Researcher: The target is a dinitrogenase iron-molybdenum cofactor biosynthesis domain-containing protein from Eubacteriales, possibly just one domain of it.

Target sequence: MKKKTGFIFMGPYDPKVHHATFDTKVFTGNICTACNLEEAKEVACRMMADGVGMIELCGAFGAEGAQEIIKATEGKVAVGYVVHDREQDPLFEEFFKKKKPQND

Starting minibinder: SSLRDELFALEFVRNLAMANMFTEKIIRKAAKYYNLSPSMVQKLRELLELRKNGKFWKAIIKLMKEYAERLAQ

The predicted pose of the binder on its target:
Amino acid sequence: MKKKTGFIFMGPYDPKVHHATFDTKVFTGNICTACNLEEAKEVACRMMADGVGMIELCGAFGAEGAQEIIKATEGKVAVGYVVHDREQDPLFEEFFKKKKPQND
Amino acid sequence: SSLRDELFALEFVRNLAMANMFTEKIIRKAAKYYNLSPSMVQKLRELLELRKNGKFWKAIIKLMKEYAERLAQ
Repeated sequence: MKKKTGFIFMGPYDPKVHHATFDTKVFTGNICTACNLEEAKEVACRMMADGVGMIELCGAFGAEGAQEIIKATEGKVAVGYVVHDREQDPLFEEFFKKKKPQND
Repeated sequence: SSLRDELFALEFVRNLAMANMFTEKIIRKAAKYYNLSPSMVQKLRELLELRKNGKFWKAIIKLMKEYAERLAQ
């Protein structure tokens, strides 16, 4: 049986629309979304019930959010979460900044 | 501050929260860049406090929808 993996994005998403599943010869990948931590816990528990053994969490979770997912899955699923080097902070700030209209 | 400026600030904060970067420092930067009113700064601080109990995302998504609807009128 192929290994099943998950990835959860938390943010301004609609879980009914924003999702994907793909298969390779060795893995099934499951990308799901949630709009808050409670919904993300529900997603993680459904992934676990479906046989997902490893879940990656996007950068919105942090260490504290990851601990909530670990608790929700009863410590039975491997959980990782995305971090970035703090030297990247200016690039994240610039990328996400909503620029005001100036100088037409 | 205008309704559009306040929506821009909410979008900035929402987006940075996706990288675990929503902090008091970011609130101060947003307030300066968008010339935010004290009332809006207080709303952002309240949103920051909601992260402690997992209510941030639902609150900011709801608030941004309200602002976008008012702006469209």

How does this design sit on the target?

Modeller: It is a helical binder of 73 residues with no reliable placement on the target. Every structure and outcome here is computed, and none is measured.

Researcher: The first mutation is Phe12→Tyr in the binder's first helix, with no known contacts yet. True or false: it is predicted to bind less well than the start.

Modeller: True, less well. The binder still has no dependable pose, so contacts cannot explain why. The start remains the running best.

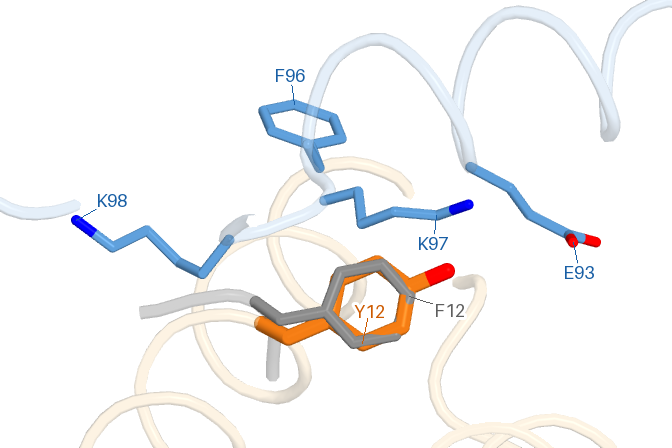
Phe12→Tyr near target Glu93, Phe96, Lys97 and Lys98, with the old side chain gray, the new one orange and target residues blue. In every panel, a dashed line is a polar contact in that particular model; the text counts only contacts that most of the models share.

Researcher: Would Ala19→Tyr, in the same unplaced helix, be predicted to bind less well than the running best?

Modeller: No, better, and it is carried forward. A pose emerges, with Tyr19 against target Gly59, Ala60, His84, Phe92 and Phe96, and its backbone hydrogen-bonded to Arg86. The ring probably anchors the helix on an aromatic patch that alanine is too small to cover.

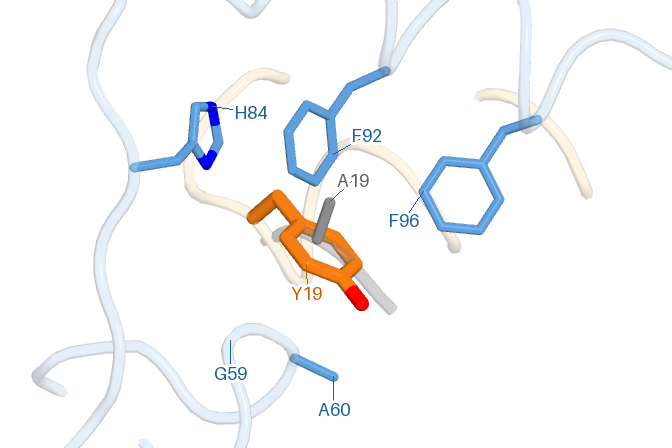
Ala19→Tyr with target Gly59, Ala60, His84, Phe92 and Phe96.

Researcher: Binder Met21, in the following loop, rests on target Asp89 and Phe92. Suppose Met21→Gly were present. Would the model give a poorer binder?

Modeller: Yes, a poorer one, with no trustworthy pose. Glycine removes the side chain covering Phe92 and may also loosen the loop.

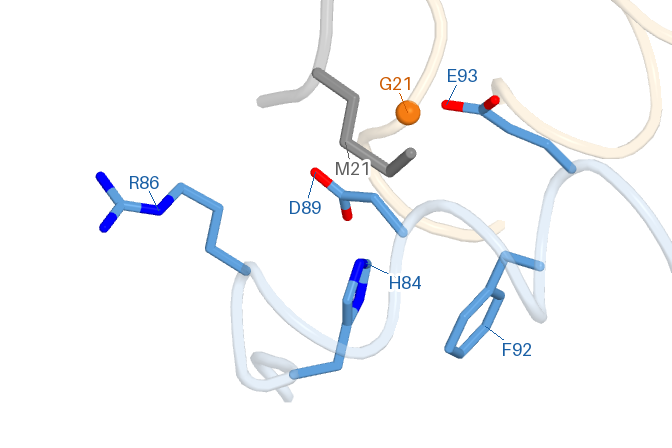
Met21→Gly with target His84, Arg86, Asp89, Phe92 and Glu93.

Researcher: Binder Asn35, in a loop, only grazes target Lys100. Does Asn35→Asp lose or gain predicted affinity?

Modeller: It gains, and joins the running best. The contact stays marginal. A negative charge may suit the target's run of lysines from 97 to 100, though no salt bridge appears.

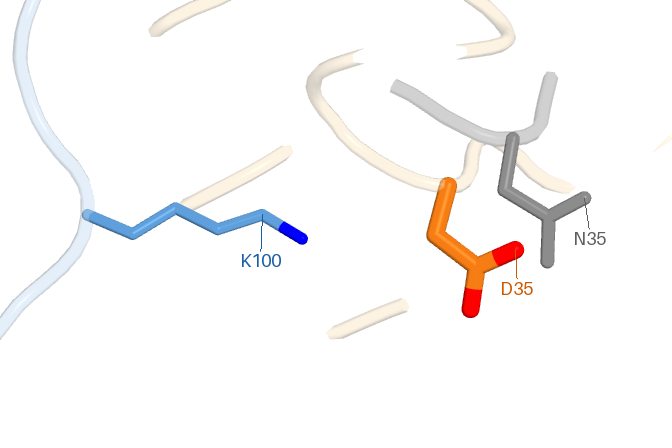
Asn35→Asp with target Lys100.

Researcher: Binder Phe12 now lies against target Glu93, Phe96 and Lys97. True or false: with Phe12→Gly, predicted binding falls below the running best.

Modeller: True, far below, and the pose becomes uncertain. Losing the ring likely strips away important packing, and glycine also tends to destabilize helices.

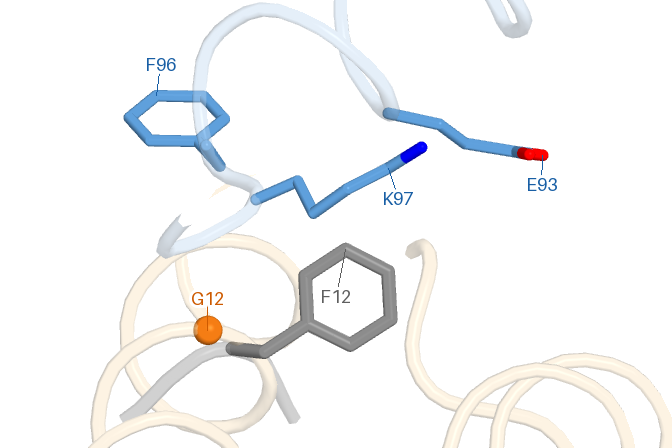
Phe12→Gly with target Glu93, Phe96 and Lys97.

Researcher: Next is Phe12→Tyr + Asn15→Asp + Tyr19→Ala + Tyr33→Phe. Binder Phe12 and Tyr19 hold the aromatic patch, Asn15 touches target Phe96, and Tyr33, in the second helix, meets Lys97. Would this variant be expected to bind less well?

Modeller: Yes, much less well, with no settled pose. Undoing the helpful Tyr19 is the obvious suspect, but the mutations cannot be separated.

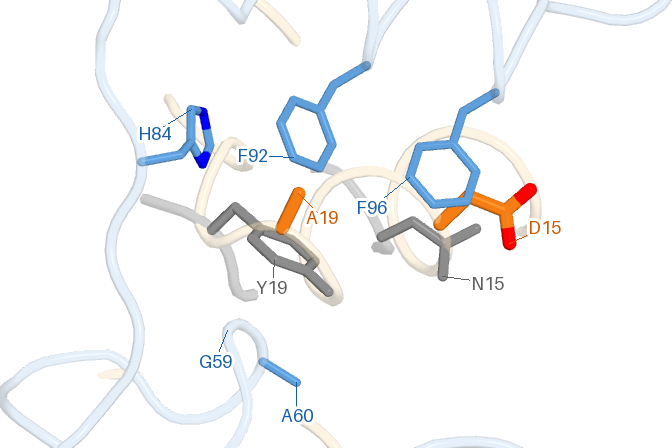
Tyr19→Ala and Asn15→Asp with target Gly59, Ala60, His84, Phe92 and Phe96.

Researcher: Binder Phe8, in the first helix, leans on target Lys98, while Phe12, Tyr19 and Met21 sit along Phe92 and Phe96. Suppose Phe8→Asp + Phe12→Met + Tyr19→Asp + Met21→Lys were present. Is a poorer binder predicted?

Modeller: Yes, a far poorer one that cannot be placed reliably. Charges at 19 and 21 plausibly clash with the nonpolar surface, although no single mutation can be blamed.

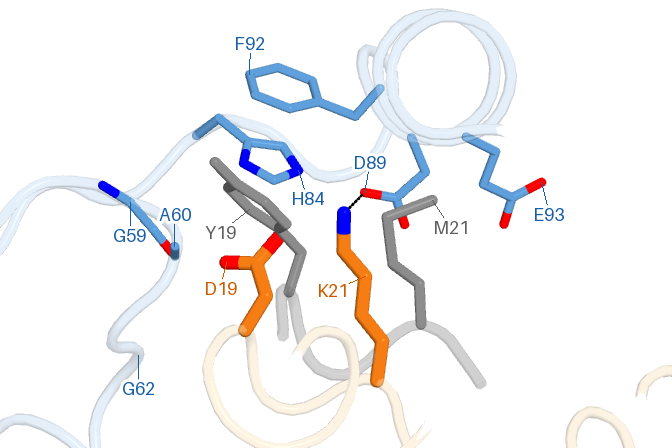
Tyr19→Asp and Met21→Lys with target Gly59, Ala60, His84, Asp89, Phe92 and Glu93.

Researcher: Binder Arg14, in the first helix, has no lasting target contact. Does Arg14→Tyr lose or gain predicted affinity?

Modeller: Neither, so the running best stands. Tyrosine finds no steady partner either, which probably explains the indifference.

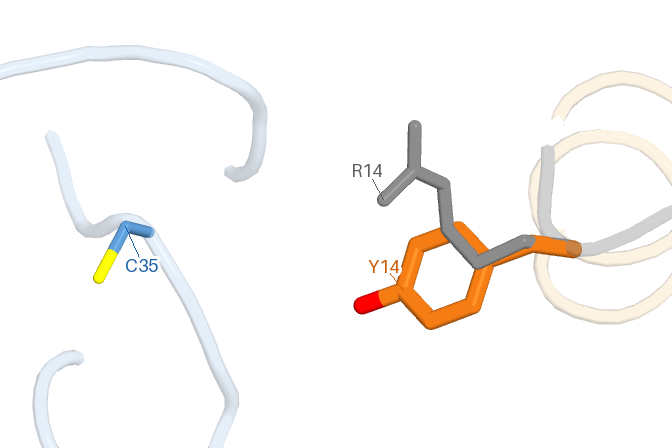
Arg14→Tyr with target Cys35.

Researcher: Consider Phe12→Ile + Asn15→Asp + Leu16→Tyr + Tyr19→Trp. All the old residues face the target from the first helix, Leu16 touching Glu93 and the others sharing Phe96. True or false: predicted binding weakens.

Modeller: True, greatly, and the placement is no longer dependable. Larger rings at 16 and 19 might crowd the interface, but losing Phe12 or adding Asp15 could matter as much.

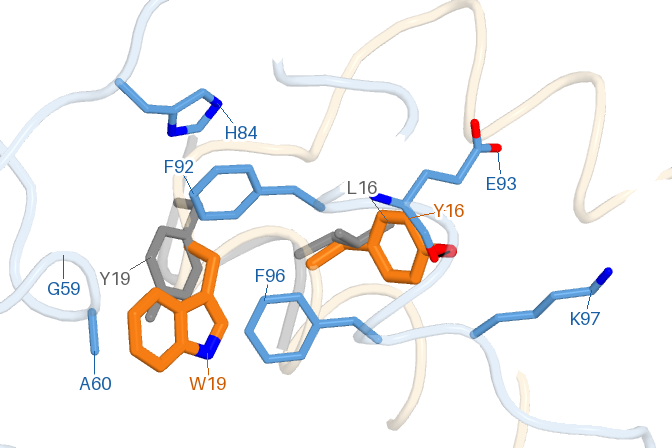
Tyr19→Trp and Leu16→Tyr with target Gly59, Ala60, His84, Phe92, Glu93, Phe96 and Lys97.

Researcher: Binder Phe8 still touches target Lys98, and Phe12 touches Glu93, Phe96 and Lys97. Would Phe8→Asp + Phe12→Tyr be predicted to bind less well?

Modeller: No, better, and both are kept. Asp8 forms a salt bridge with Lys98, while Tyr12 preserves the ring's packing. Binder Arg14 reaches target Pro12 and Met18 reaches Gly11, while Tyr19 leaves Gly59 and Ala60. The charge pair is an attractive explanation, but neither mutation is tested alone in this background.

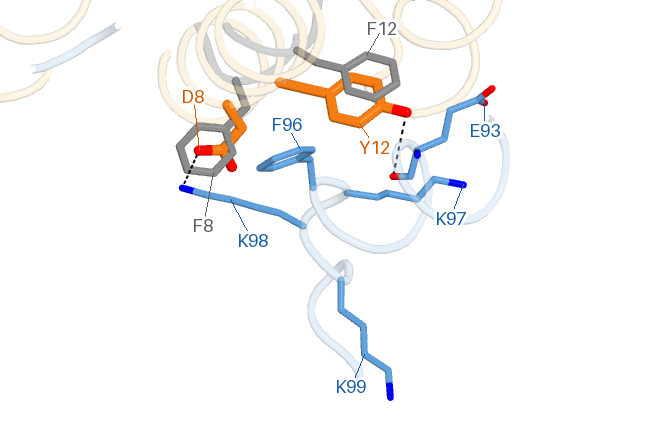
Phe12→Tyr and Phe8→Asp with target Glu93, Phe96, Lys97, Lys98 and Lys99.

Researcher: Binder Tyr34, in the second helix, brushes target Lys97 and Lys98. Suppose Tyr34→Leu were present. Would predicted binding be poorer?

Modeller: Yes, poorer. Leucine makes no steady contact, and binder Leu16 loses target Glu93. Tyrosine's reach and polar tip may help even at this edge.

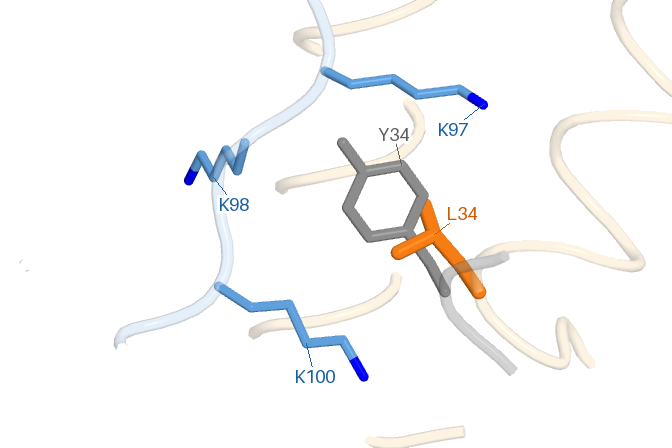
Tyr34→Leu with target Lys97, Lys98 and Lys100.

Researcher: Now Tyr19→Ala + Tyr33→Phe + Ile61→Met + Tyr67→Glu. Binder Tyr19 covers target Phe92 and Phe96. Tyr33 packs against Lys97 and Lys100 and hydrogen-bonds to Lys98 and Lys100. In the fourth helix, Ile61 skims Cys35 and Tyr67 has no regular partner. Is affinity predicted to fall or rise?

Modeller: It falls sharply. Ala19 keeps only Phe92, and Phe33 keeps only Lys97, without the hydrogen bonds. Met61 reaches Pro12, and Glu67 stays clear. The losses at 19 and 33 are the likeliest causes, though neither is isolated.

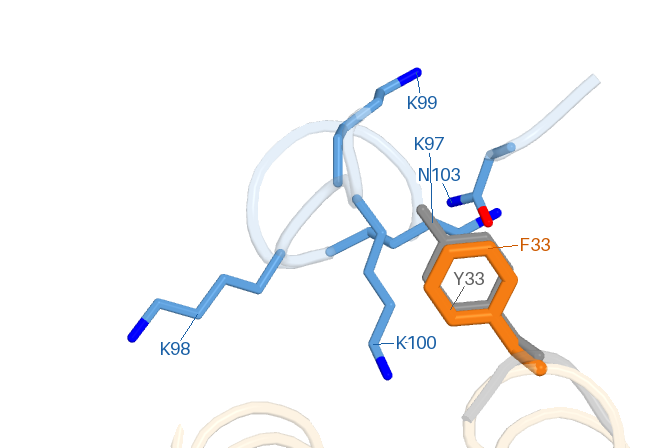
Tyr33→Phe with target Lys97, Lys98, Lys99, Lys100 and Asn103.

Researcher: Take Ile61→Ala alone, at that slight contact with target Cys35. True or false: it is modelled to bind less well than the running best.

Modeller: False, it binds better and is carried forward. Ala61 has no stable contact, but binder Trp57 gains target Ala60, while Tyr33 loses its backbone hydrogen bond to Lys100. The smaller side chain may let the fourth helix settle more comfortably.

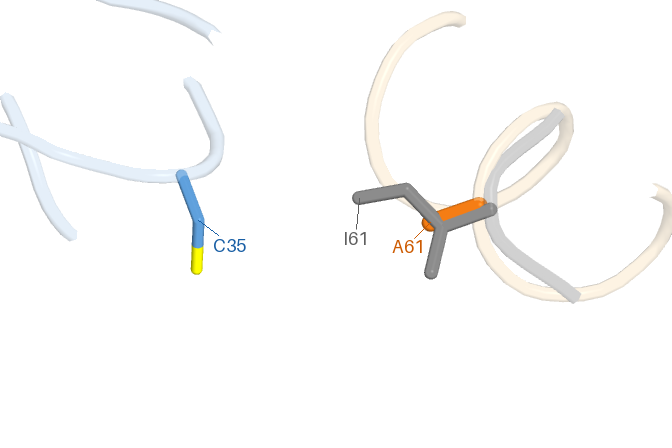
Ile61→Ala with target Cys35.

Researcher: Binder Arg14 touches target Pro12. Met18, also in the first helix, lies on Gly11, Pro12 and Tyr13, with a backbone hydrogen bond to Ala60. Would Arg14→Tyr + Met18→His be expected to bind less well?

Modeller: Yes, less well. Tyr14 has no steady partner, and His18 packs and hydrogen-bonds only with Ala60. Binder Tyr19 regains Gly59, Ala60 and His84, but that apparently fails to offset the lost grip on the Pro12 loop.

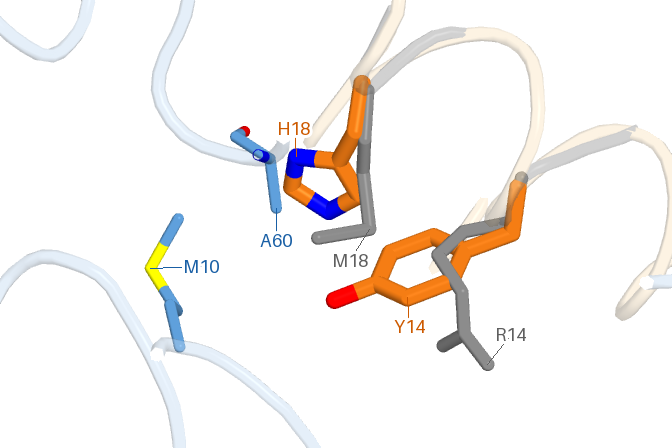
Met18→His and Arg14→Tyr with target Met10 and Ala60, the old binder laid onto the new pose.

Researcher: Suppose Asp8→Tyr + Tyr19→Ile + Lys32→Glu + Gln42→Glu were present. Binder Asp8 pairs with target Lys98 and Tyr19 covers Phe92 and Phe96, while Lys32 and Gln42, in the second and third helices, have no lasting contacts. Is a poorer binder predicted?

Modeller: Yes, a much poorer one. Tyr8 touches Lys98 and Pro101 without a salt bridge, Ile19 meets His84, Phe92 and Phe96, and both glutamates stay clear. Losing the charge pair or the ring at 19 could be responsible.

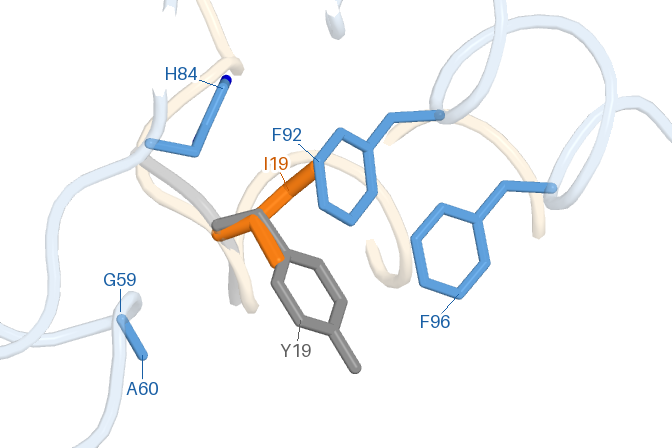
Tyr19→Ile with target Gly59, Ala60, His84, Phe92 and Phe96.

Researcher: Binder Lys29, in the second helix, makes a salt bridge with target Glu93. Does Lys29→Leu lose or gain predicted affinity?

Modeller: It loses a great deal. Leucine touches Glu93 but cannot balance its charge, which is probably the main cost. Binder Arg14 and Met18 also slip off target Pro12, and Arg4 ends up near the like charge of Lys98.

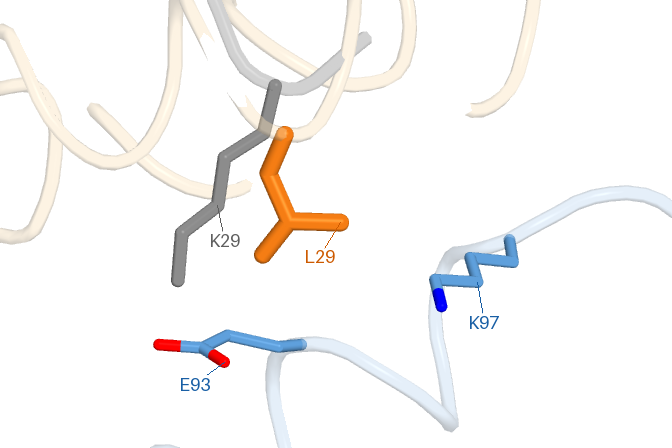
Lys29→Leu with target Glu93 and Lys97.

Researcher: Next is Met18→His + Asn53→Gln. Binder Met18 holds the target's Pro12 loop and Ala60, while Asn53, in the third helix, has no regular contact. True or false: predicted binding weakens.

Modeller: True, it weakens. His18 hydrogen-bonds to the backbones of target Met10 and Ala60, and Gln53 stays clear. Binder Trp57 picks up Gly11 and Pro12, but Arg14 loses Pro12. Methionine's packing may be missed in this combination.

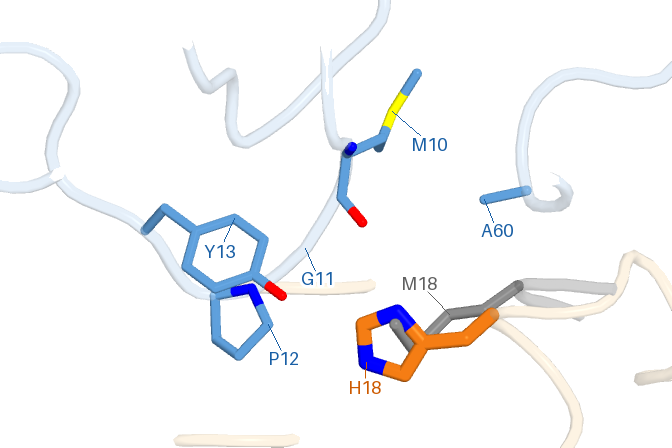
Met18→His with target Met10, Gly11, Pro12, Tyr13 and Ala60.

Researcher: Consider Arg14→Tyr + Met18→His + Thr23→Ser + Lys32→Glu. Binder Arg14 and Met18 touch target Pro12, while Thr23, in a loop, and Lys32 have no steady partners. Would this be predicted to bind less well?

Modeller: No, better, and all are kept. Tyr14 rests on Pro12, and His18 retains the backbone bond to Ala60. Binder Tyr12 and Gly54 gain hydrogen bonds to target Glu93 and Asn36, and Leu16 gains Phe96. Since the mutations at 14 and 18 fare worse without them, Ser23, Glu32 or both make the difference. Neither contacts the target, so the effect seems indirect, perhaps through loop shape or charge.

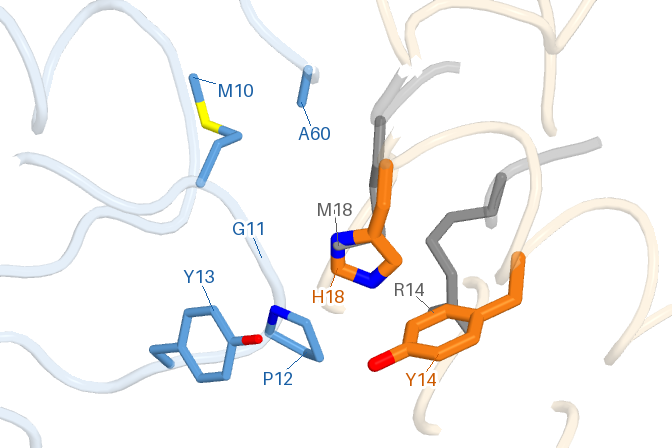
Met18→His and Arg14→Tyr with target Met10, Gly11, Pro12, Tyr13 and Ala60.

Researcher: Which design is best overall?

Modeller: That last one, predicted to bind far better than the start, with a confident interface. It carries Phe8→Asp + Phe12→Tyr + Arg14→Tyr + Met18→His + Ala19→Tyr + Thr23→Ser + Lys32→Glu + Asn35→Asp + Ile61→Ala.

Final sequence: SSLRDELDALEYVYNLAHYNMFSEKIIRKAAEYYDLSPSMVQKLRELLELRKNGKFWKAIAKLMKEYAERLAQ

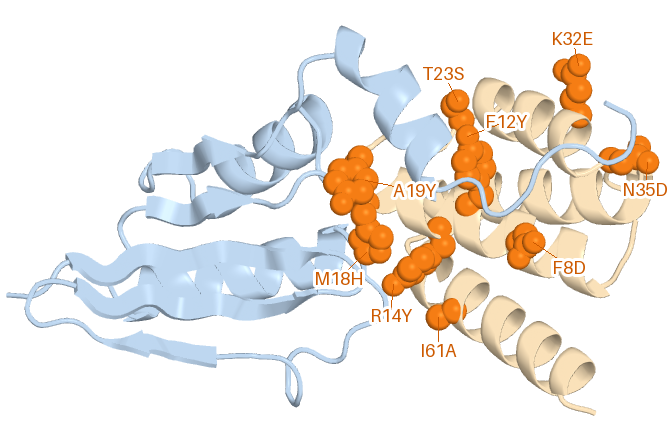
The final complex, with the target pale blue, the binder pale orange and side chains that differ from the start as orange spheres.

Researcher: What does this target want from a binder?

Modeller: The predictions favor covering target Phe92 and Phe96 with tyrosine at binder position 19, an aromatic ring at 12, and nonpolar side chains such as Leu16 and Met21. Around that core, they favor complementary charge: binder Lys29 against target Glu93, and the acidic Asp8, Glu11 and Asp35 toward the lysine-rich loop, which Tyr33 and Tyr34 also contact.

At the target's Pro12 loop, they favor packing from binder Trp57 and a small residue at 61. Tyr14 and His18 are favored only in company with the mutations at 23 and 32.

They disfavor glycine at 12 or 21 and leucine at 29 or 34. Every variant that replaces Tyr19 also fares much worse, although each carries other mutations too.